A protein surface rich in lysine and arginine poses a chemical problem: its charged groups are comfortable in water, and a binder has to compensate for any water it strips away. The site considered here, on a ubiquitin-like domain-containing protein from Galdieria, mixed such side chains with nonpolar ones across a helix and neighboring strands. All structures and binding effects described below were predicted by computation, and none was measured.

Target sequence: MEGLKTEPSTAMSSSLEPNEESKLQITVRDGEGGQMTFRVKKSTKMRKLMSNYCEKQGVAYGTYRFTLDGKRINENDTAETLQMEDGDCIDAFLYQQGGGSRAFGYKSE

Starting nanobody (VHH), numbered sequentially rather than by an antibody scheme: QVQLVESGGGVVQAGGSLRLSCAASGSISRIIEYAWYRQAPGNVRRLVAAIDGDGDIENYEDSVRGRFTISRDNAENTVSLQMNSLKPEDTAIYYCNVAFTGPGSTRILESWGQGTQVTVSS

In silico complex, binder last:
Amino acid sequence: MEGLKTEPSTAMSSSLEPNEESKLQITVRDGEGGQMTFRVKKSTKMRKLMSNYCEKQGVAYGTYRFTLDGKRINENDTAETLQMEDGDCIDAFLYQQGGGSRAFGYKSE
Amino acid sequence: QVQLVESGGGVVQAGGSLRLSCAASGSISRIIEYAWYRQAPGNVRRLVAAIDGDGDIENYEDSVRGRFTISRDNAENTVSLQMNSLKPEDTAIYYCNVAFTGPGSTRILESWGQGTQVTVSS
């Protein structure tokens, strides 16, 4: 076990750097040949990624169902809890309820 | 009213680097997203890179992945695009875009810069 860290990061191969550097490349594909590439912090809730994808597609949040290796991704999952690796792919399946408005994906706080 | 001022464009040889910068000024309550778009002659304006206001998510066009890095500075309301390993295909007018909210409102507004030319020569 590594002891106390007393220096700024000088290791070029260490993966234990400050948490702001832990981003993964994740590709979301829609099964129609479309792809979208993201770099996402490992701790970011998947809700944020899924919402961002929907906004870029011009559809309301909830229009797609997302899976990793066939298993549904839940809103509170993170890349860390899903044990995702750099370059992993998420599948997006259109779950459409018919014609509807396309909305910019924003949330009230 | 929000104004965007781009800088950092110019002429560079293939393989070179440029850093674009864009500063937003005006009545901004919250930045929702910064983005860089580009438009080559005869083509539509297309997204190059985007970063959300919290810095959690970056999105890149496939052709620039690994070469371009978007970053933001919340203290200065500034977004930058570091462009490395530039190719002639990267020649375009680059536009800054910001999605934001104004004071006292949850309505999301957009503003665009006037564009800065990037020319990559062989």

The starting binder engaged mainly through its second complementarity-determining region, CDR2. Its D52, D54 and D56 formed salt bridges with target K48, with D56 also reaching target K41, while its E58 paired with target K23 and R39. Binder I57 and N59 rested against target F38, and binder D56, E58 and Y60 made backbone hydrogen bonds along a target strand. In CDR1, E33 paired with target K56 but lay near the like charge of target E55.

## Design 1: D54N/D56S

With the CDR2 mutations D54N/D56S, computed binding went down sharply from the start. Both aspartates had paired with target K48, and D56 with target K41 as well, whereas the mutant could not be placed reliably. Lost charge attraction was a likely cause, though this design could not apportion it between the mutations.

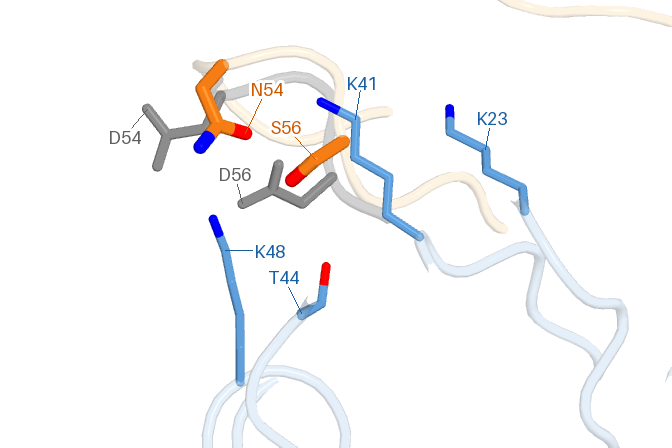
D54N/D56S laid onto the earlier pose, with old side chains in gray, new ones in orange, and target K23, K41, T44 and K48 in blue. Only one of the repeated predictions is pictured each time, with dashes for its possible hydrogen bonds; some don't hold up in repeat predictions, and the text doesn't count them.

## Design 2: I32K

I32K, in CDR1, sent computed binding up, making this the best design so far. Neither side chain held a steady contact with the target. Binder R65 gained a hydrogen bond to target T37, but the contacts offered no direct link to the mutation. I32K was carried forward.

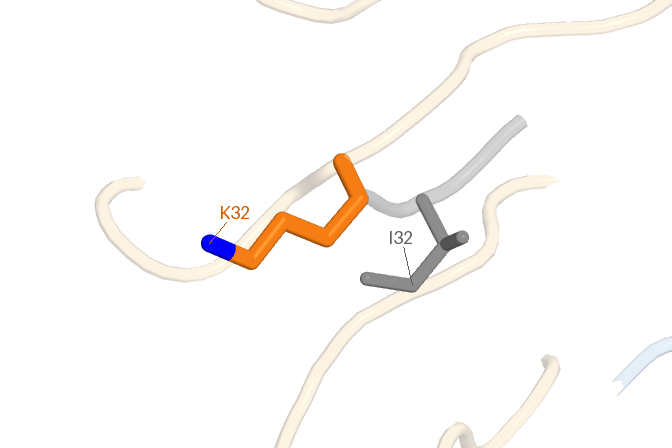
I32K, with no target residue near enough to be drawn.

## Design 3: E33V/D54R

Computed binding dropped steeply with E33V/D54R, in CDR1 and CDR2. Binder E33 had hydrogen-bonded to target N52 and paired with target K56, while binder D54 had paired with target K48. No dependable pose emerged afterward. Valine could not supply those polar contacts and arginine may have repelled the lysine, so either mutation could have contributed.

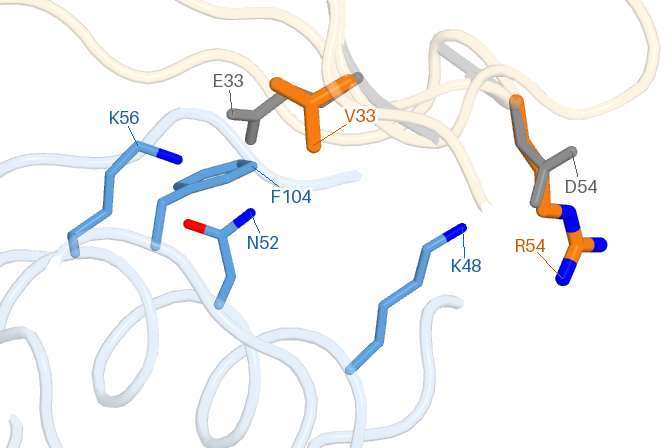
E33V/D54R laid onto the earlier pose, with target K48, N52, K56 and F104.

## Design 4: D52E

The CDR2 mutation D52E took computed binding far down. Glutamate kept the salt bridge to target K48 and added a hydrogen bond to target N52, but binder D56 lost its backbone hydrogen bond to target K41. Accommodating the extra methylene may have strained the loop, which would explain why conserving the charge was not enough.

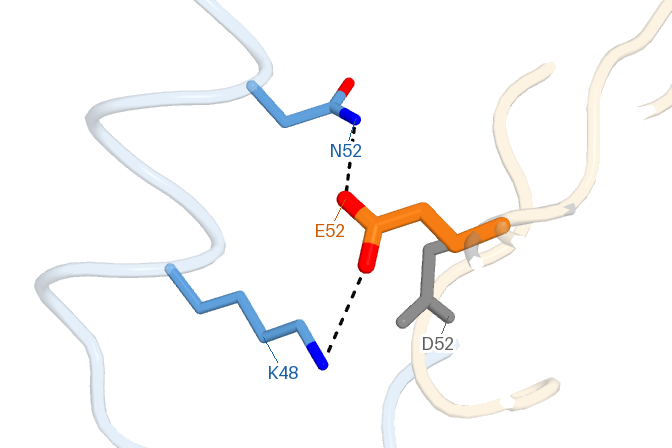
D52E beside target K48 and N52.

## Design 5: D52M

With D52M, computed binding went down. Methionine lay against target K48 in place of the salt bridge, the pose shifted, and binder R65 lost its hydrogen bond to target T37. Lysine's hydrocarbon stem can accept nonpolar contact, but here that apparently did not replace what aspartate had provided.

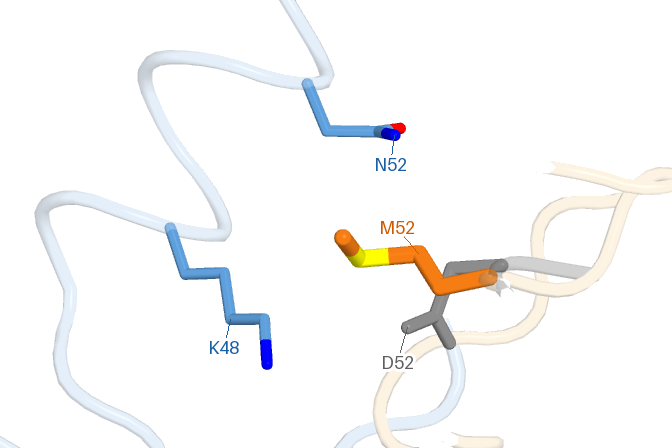
D52M beside target K48 and N52.

## Design 6: N59H

Computed binding rose with N59H in CDR2. Like asparagine, histidine touched target M36 and F38 and hydrogen-bonded to the backbone of target T37, but it also reached target K56. The ring probably covered this largely nonpolar patch more fully. N59H joined I32K in the best design so far.

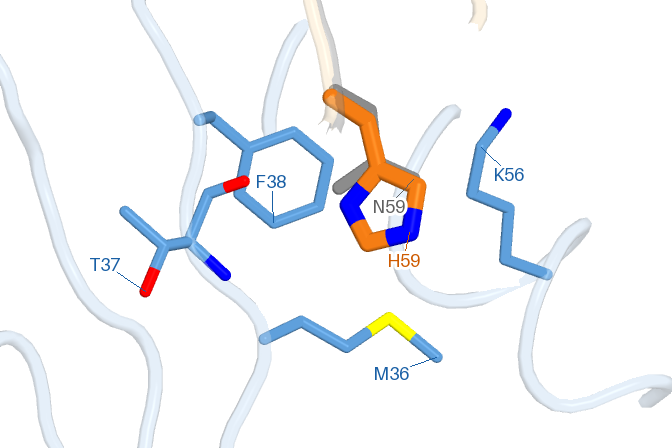
N59H among target M36, T37, F38 and K56.

## Design 7: E58R

E58R, in CDR2, brought a large fall in computed binding. Glutamate had lain against target K23 and R39, pairing with their charges and hydrogen-bonding to R39 backbone to backbone. The mutant had no trustworthy pose, plausibly because arginine turned attraction into repulsion.

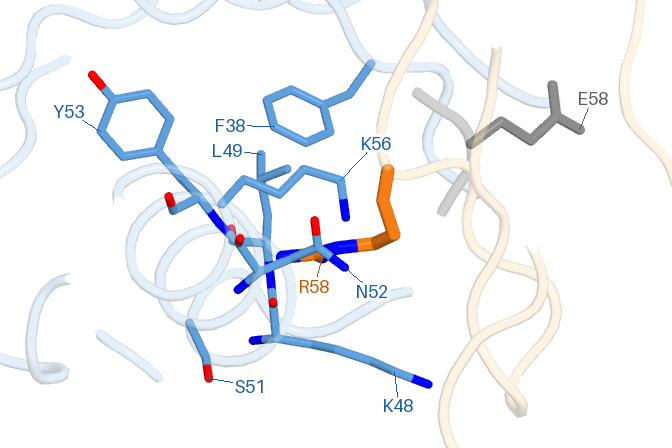
E58R laid onto the earlier pose, with target residues including F38, K48, N52 and K56.

## Design 8: D54W

After D54W, computed binding was lower. The salt bridge from this CDR2 position to target K48 disappeared, and tryptophan only grazed target K41 and K48. A large ring needs a surface to lie on, and it seemed to find too little to offset the lost charge.

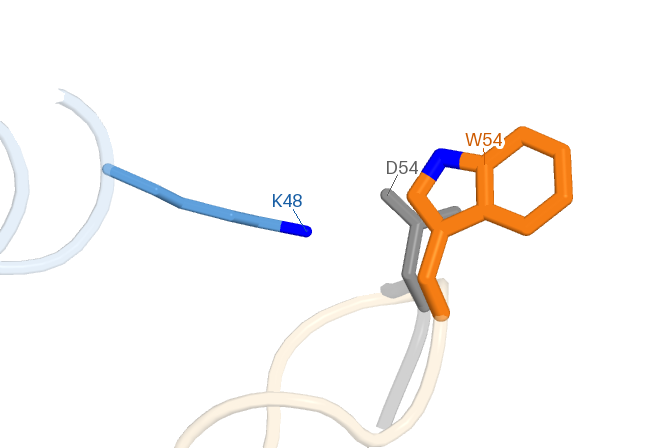
D54W beside target K48.

## Design 9: I51T

Computed binding went down with I51T in CDR2. Isoleucine had just brushed target K23, and threonine made no lasting target contact. Binder E33 also came near the like charge of target E55. Isoleucine may have supported the loop's shape, but these small contact changes did not settle the cause.

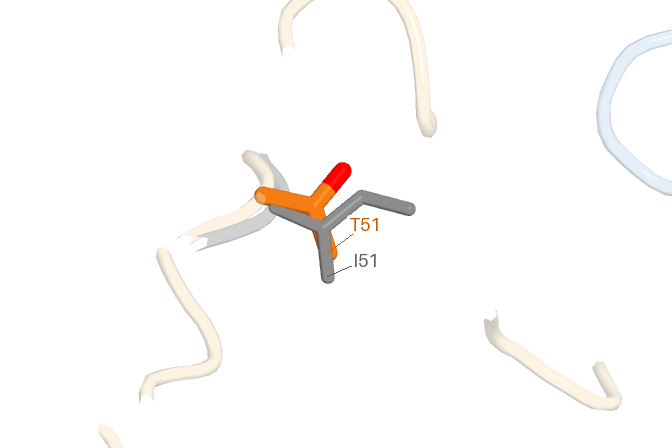
I51T with the old binder laid onto the new pose and no target residue close enough to draw.

## Design 10: D52G

D52G drove computed binding sharply down. The salt bridge to target K48 was no longer possible, and the binder's placement became uncertain. Glycine may also have loosened CDR2. Together with the glutamate and methionine results, this suggested that both charge and side-chain length mattered here.

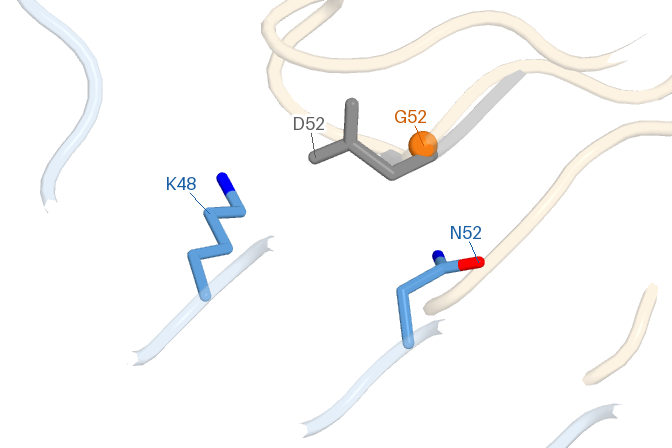
D52G laid onto the earlier pose, with target K48 and N52.

## Design 11: E33I

In CDR1, E33I lowered computed binding greatly. The salt bridge to target K56 gave way to glancing contacts with target N52, E55 and K56. Binder I57 also lost contact with target N52, as did binder H59 with target K56. The glutamate may therefore have helped hold these neighbors against the helix.

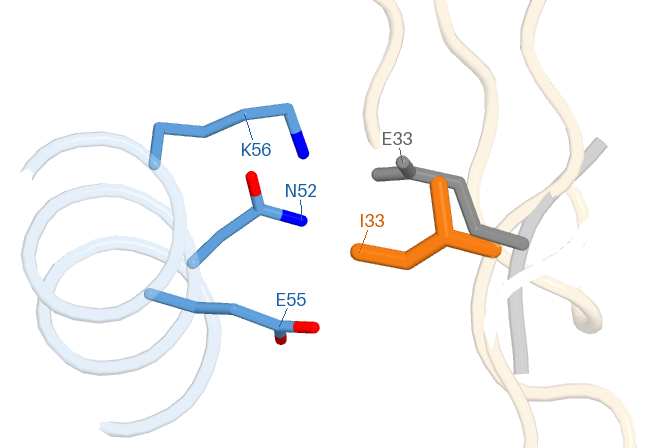
E33I near target N52, E55 and K56.

## Design 12: D54L

Computed binding fell a long way with D54L. Leucine merely skimmed target K48, the aspartate's salt-bridge partner, and binder D56 and I57 lost contact with target T44. Binder I108 gained contact with target E109, while binder E33 approached the like charge of target E55. As with tryptophan, nonpolar bulk seemed a poor substitute for the carboxylate.

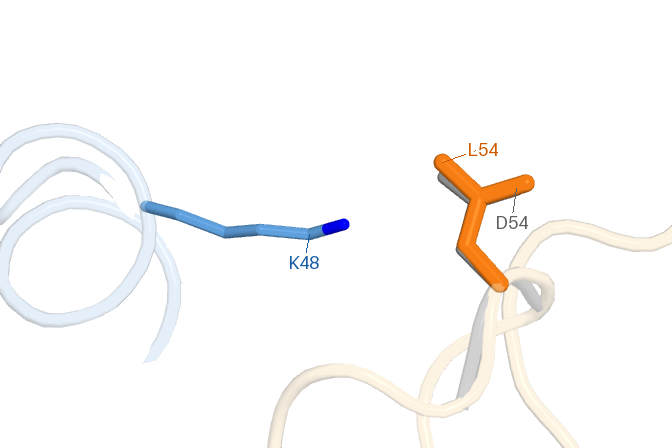
D54L near target K48, with the old binder laid onto the new pose.

## Design 13: G102R

With G102R in CDR3, computed binding went up. Neither glycine nor arginine touched the target consistently, so the contacts left the gain unexplained. The best design so far now carried I32K/N59H/G102R.

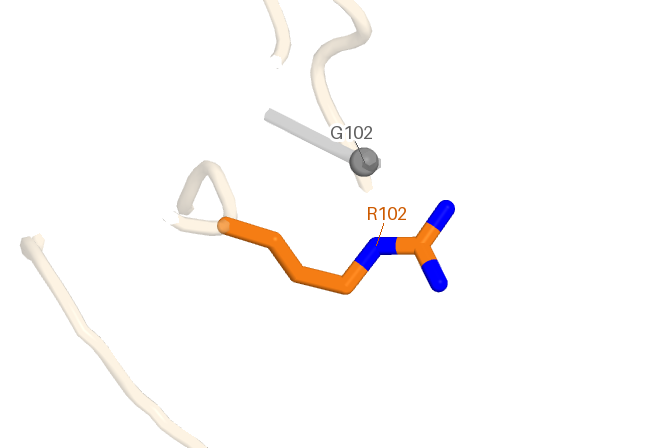
G102R with the old binder laid onto the new pose and no target residue within drawing range.

## Design 14: D56Y

The CDR2 mutation D56Y sent computed binding steeply down. Aspartate had paired with target K41 and K48, touched target T44 and made a backbone hydrogen bond with K41. The tyrosine variant yielded no reliable pose, perhaps because a bulky neutral ring could not balance the lysines' charge.

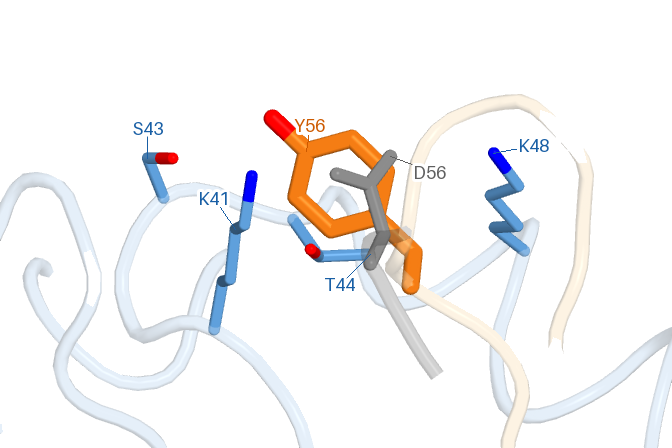
D56Y laid onto the earlier pose, with target K41, S43, T44 and K48.

## Design 15: D56S

Computed binding declined with D56S alone. Serine kept the backbone hydrogen bond to target K41 and the contact with target T44, but offered only a hydrogen bond to target K48 in place of the salt bridges. This pointed to a role for the charge itself. The drop was milder than for D54N/D56S, although the parent designs differed.

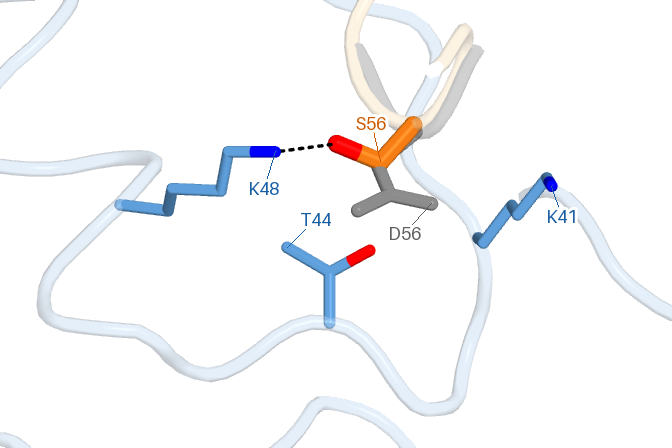
D56S among target K41, T44 and K48.

## Design 16: I57K

I57K, in CDR2, cut computed binding severely. Isoleucine had nestled between strand and helix, against target F38, V40, T44, K48, L49 and N52, whereas the mutant could not be positioned with confidence. Lysine would probably have had to bury its charge among nonpolar groups, next to the positive K48.

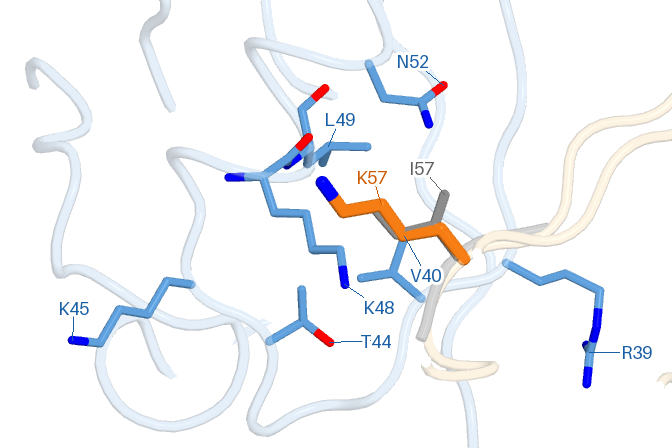
I57K laid onto the earlier pose, with target residues including V40, T44, K48, L49 and N52.

## Design 17: H59F/L109E

With H59F/L109E, in CDR2 and CDR3, computed binding went up, and both mutations entered the best design so far. Phenylalanine kept histidine's contacts with target M36, F38 and K56 but lost its hydrogen bond to target T37. Binder position 109 had no steady target contact before or after.

Elsewhere, binder Y60 gained a backbone hydrogen bond with target T37, binder E33 hydrogen-bonded to target N52, and binder L47 met target K56. A nonpolar ring may have seated the interface better, but neither mutation was tested alone.

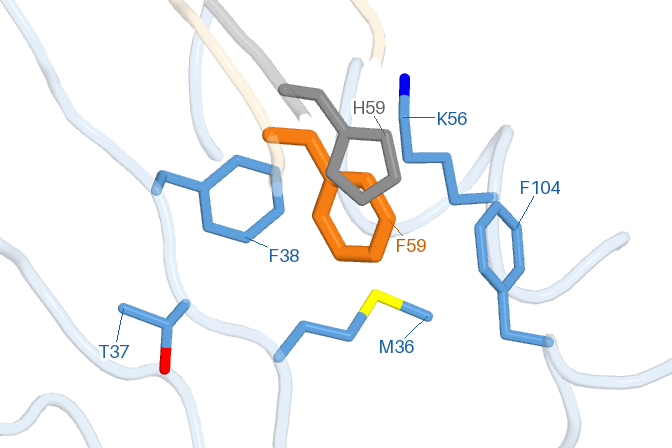
H59F among target M36, T37, F38, K56 and F104.

## Design 18: D52N/E58Y

Computed binding plunged with D52N/E58Y in CDR2. Binder D52 had paired with target K48, and binder E58 with target K23 and R39. With both neutralized, no credible pose remained. Lost charge pairing fitted the earlier results at these positions, though each mutation's share was unknown.

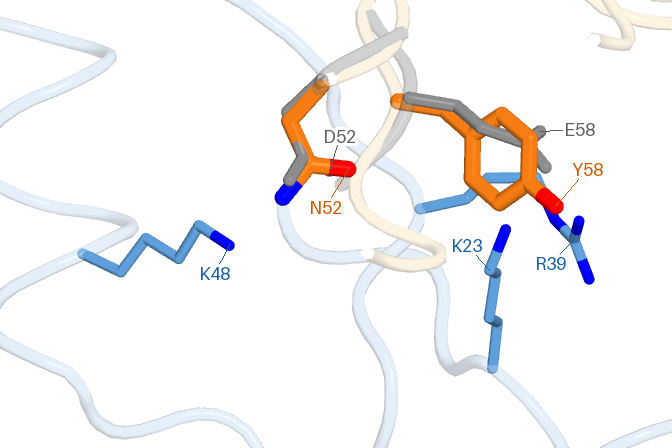
D52N/E58Y laid onto the earlier pose, with target K23, R39 and K48.

## Design 19: D56Y

D56Y, now made alongside F59 and E109 in the binder, took computed binding down. Tyrosine preserved the backbone hydrogen bond to target K41 and lay against target K41, T44 and K48, but the salt bridges were gone. The fall was smaller than in design 14, suggesting that the rest of the binder influenced how well it tolerated this loss.

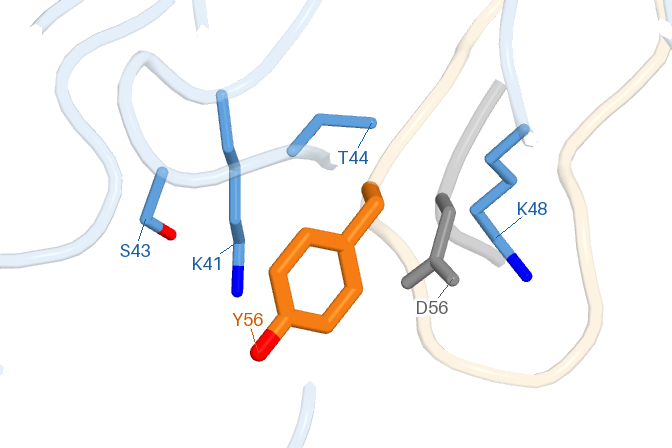
D56Y among target K41, S43, T44 and K48.

## The resulting design and the target's preferences

Design 17 was the best overall, with computed binding far above the start. It carried I32K/N59F/G102R/L109E. Its interface was confidently predicted and included a salt bridge from binder K32 to target E55, which had not been a steady contact when I32K was introduced.

Final sequence: QVQLVESGGGVVQAGGSLRLSCAASGSISRIKEYAWYRQAPGNVRRLVAAIDGDGDIEFYEDSVRGRFTISRDNAENTVSLQMNSLKPEDTAIYYCNVAFTRPGSTRIEESWGQGTQVTVSS

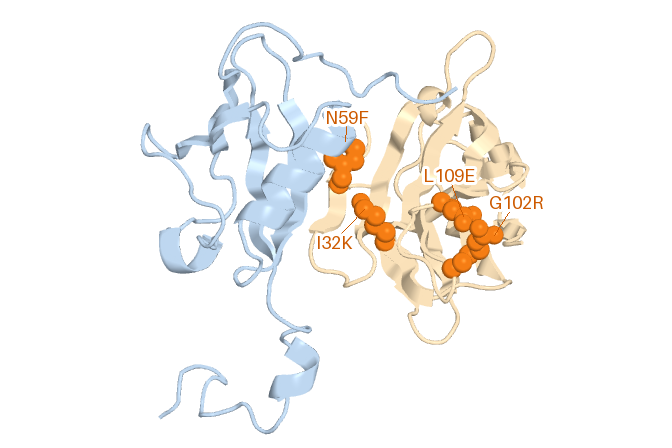
The whole final complex, with the target in pale blue, the binder in pale orange and side chains that differ from the start as orange spheres.

The predictions favored an acidic CDR2 with a nonpolar center. On the binder, that meant aspartates at 52, 54 and 56 around target K48 and K41, glutamate at 58 for target K23 and R39, and, in CDR1, glutamate at 33 for target K56. Binder I57 suited the hollow between strand and helix, and an aromatic ring at binder 59 suited target M36 and F38. Backbone hydrogen bonds from binder 56, 58 and 60 aligned this segment with the target strand.

At the binder's periphery, the predictions preferred lysine at 32, isoleucine at 51 and arginine at 102, for less certain reasons, while glutamate at 109 was favored only in company with F59. They argued against neutralizing or reversing the interface acids, trading them for nonpolar bulk, lengthening binder D52, or putting a positive charge in place of binder I57.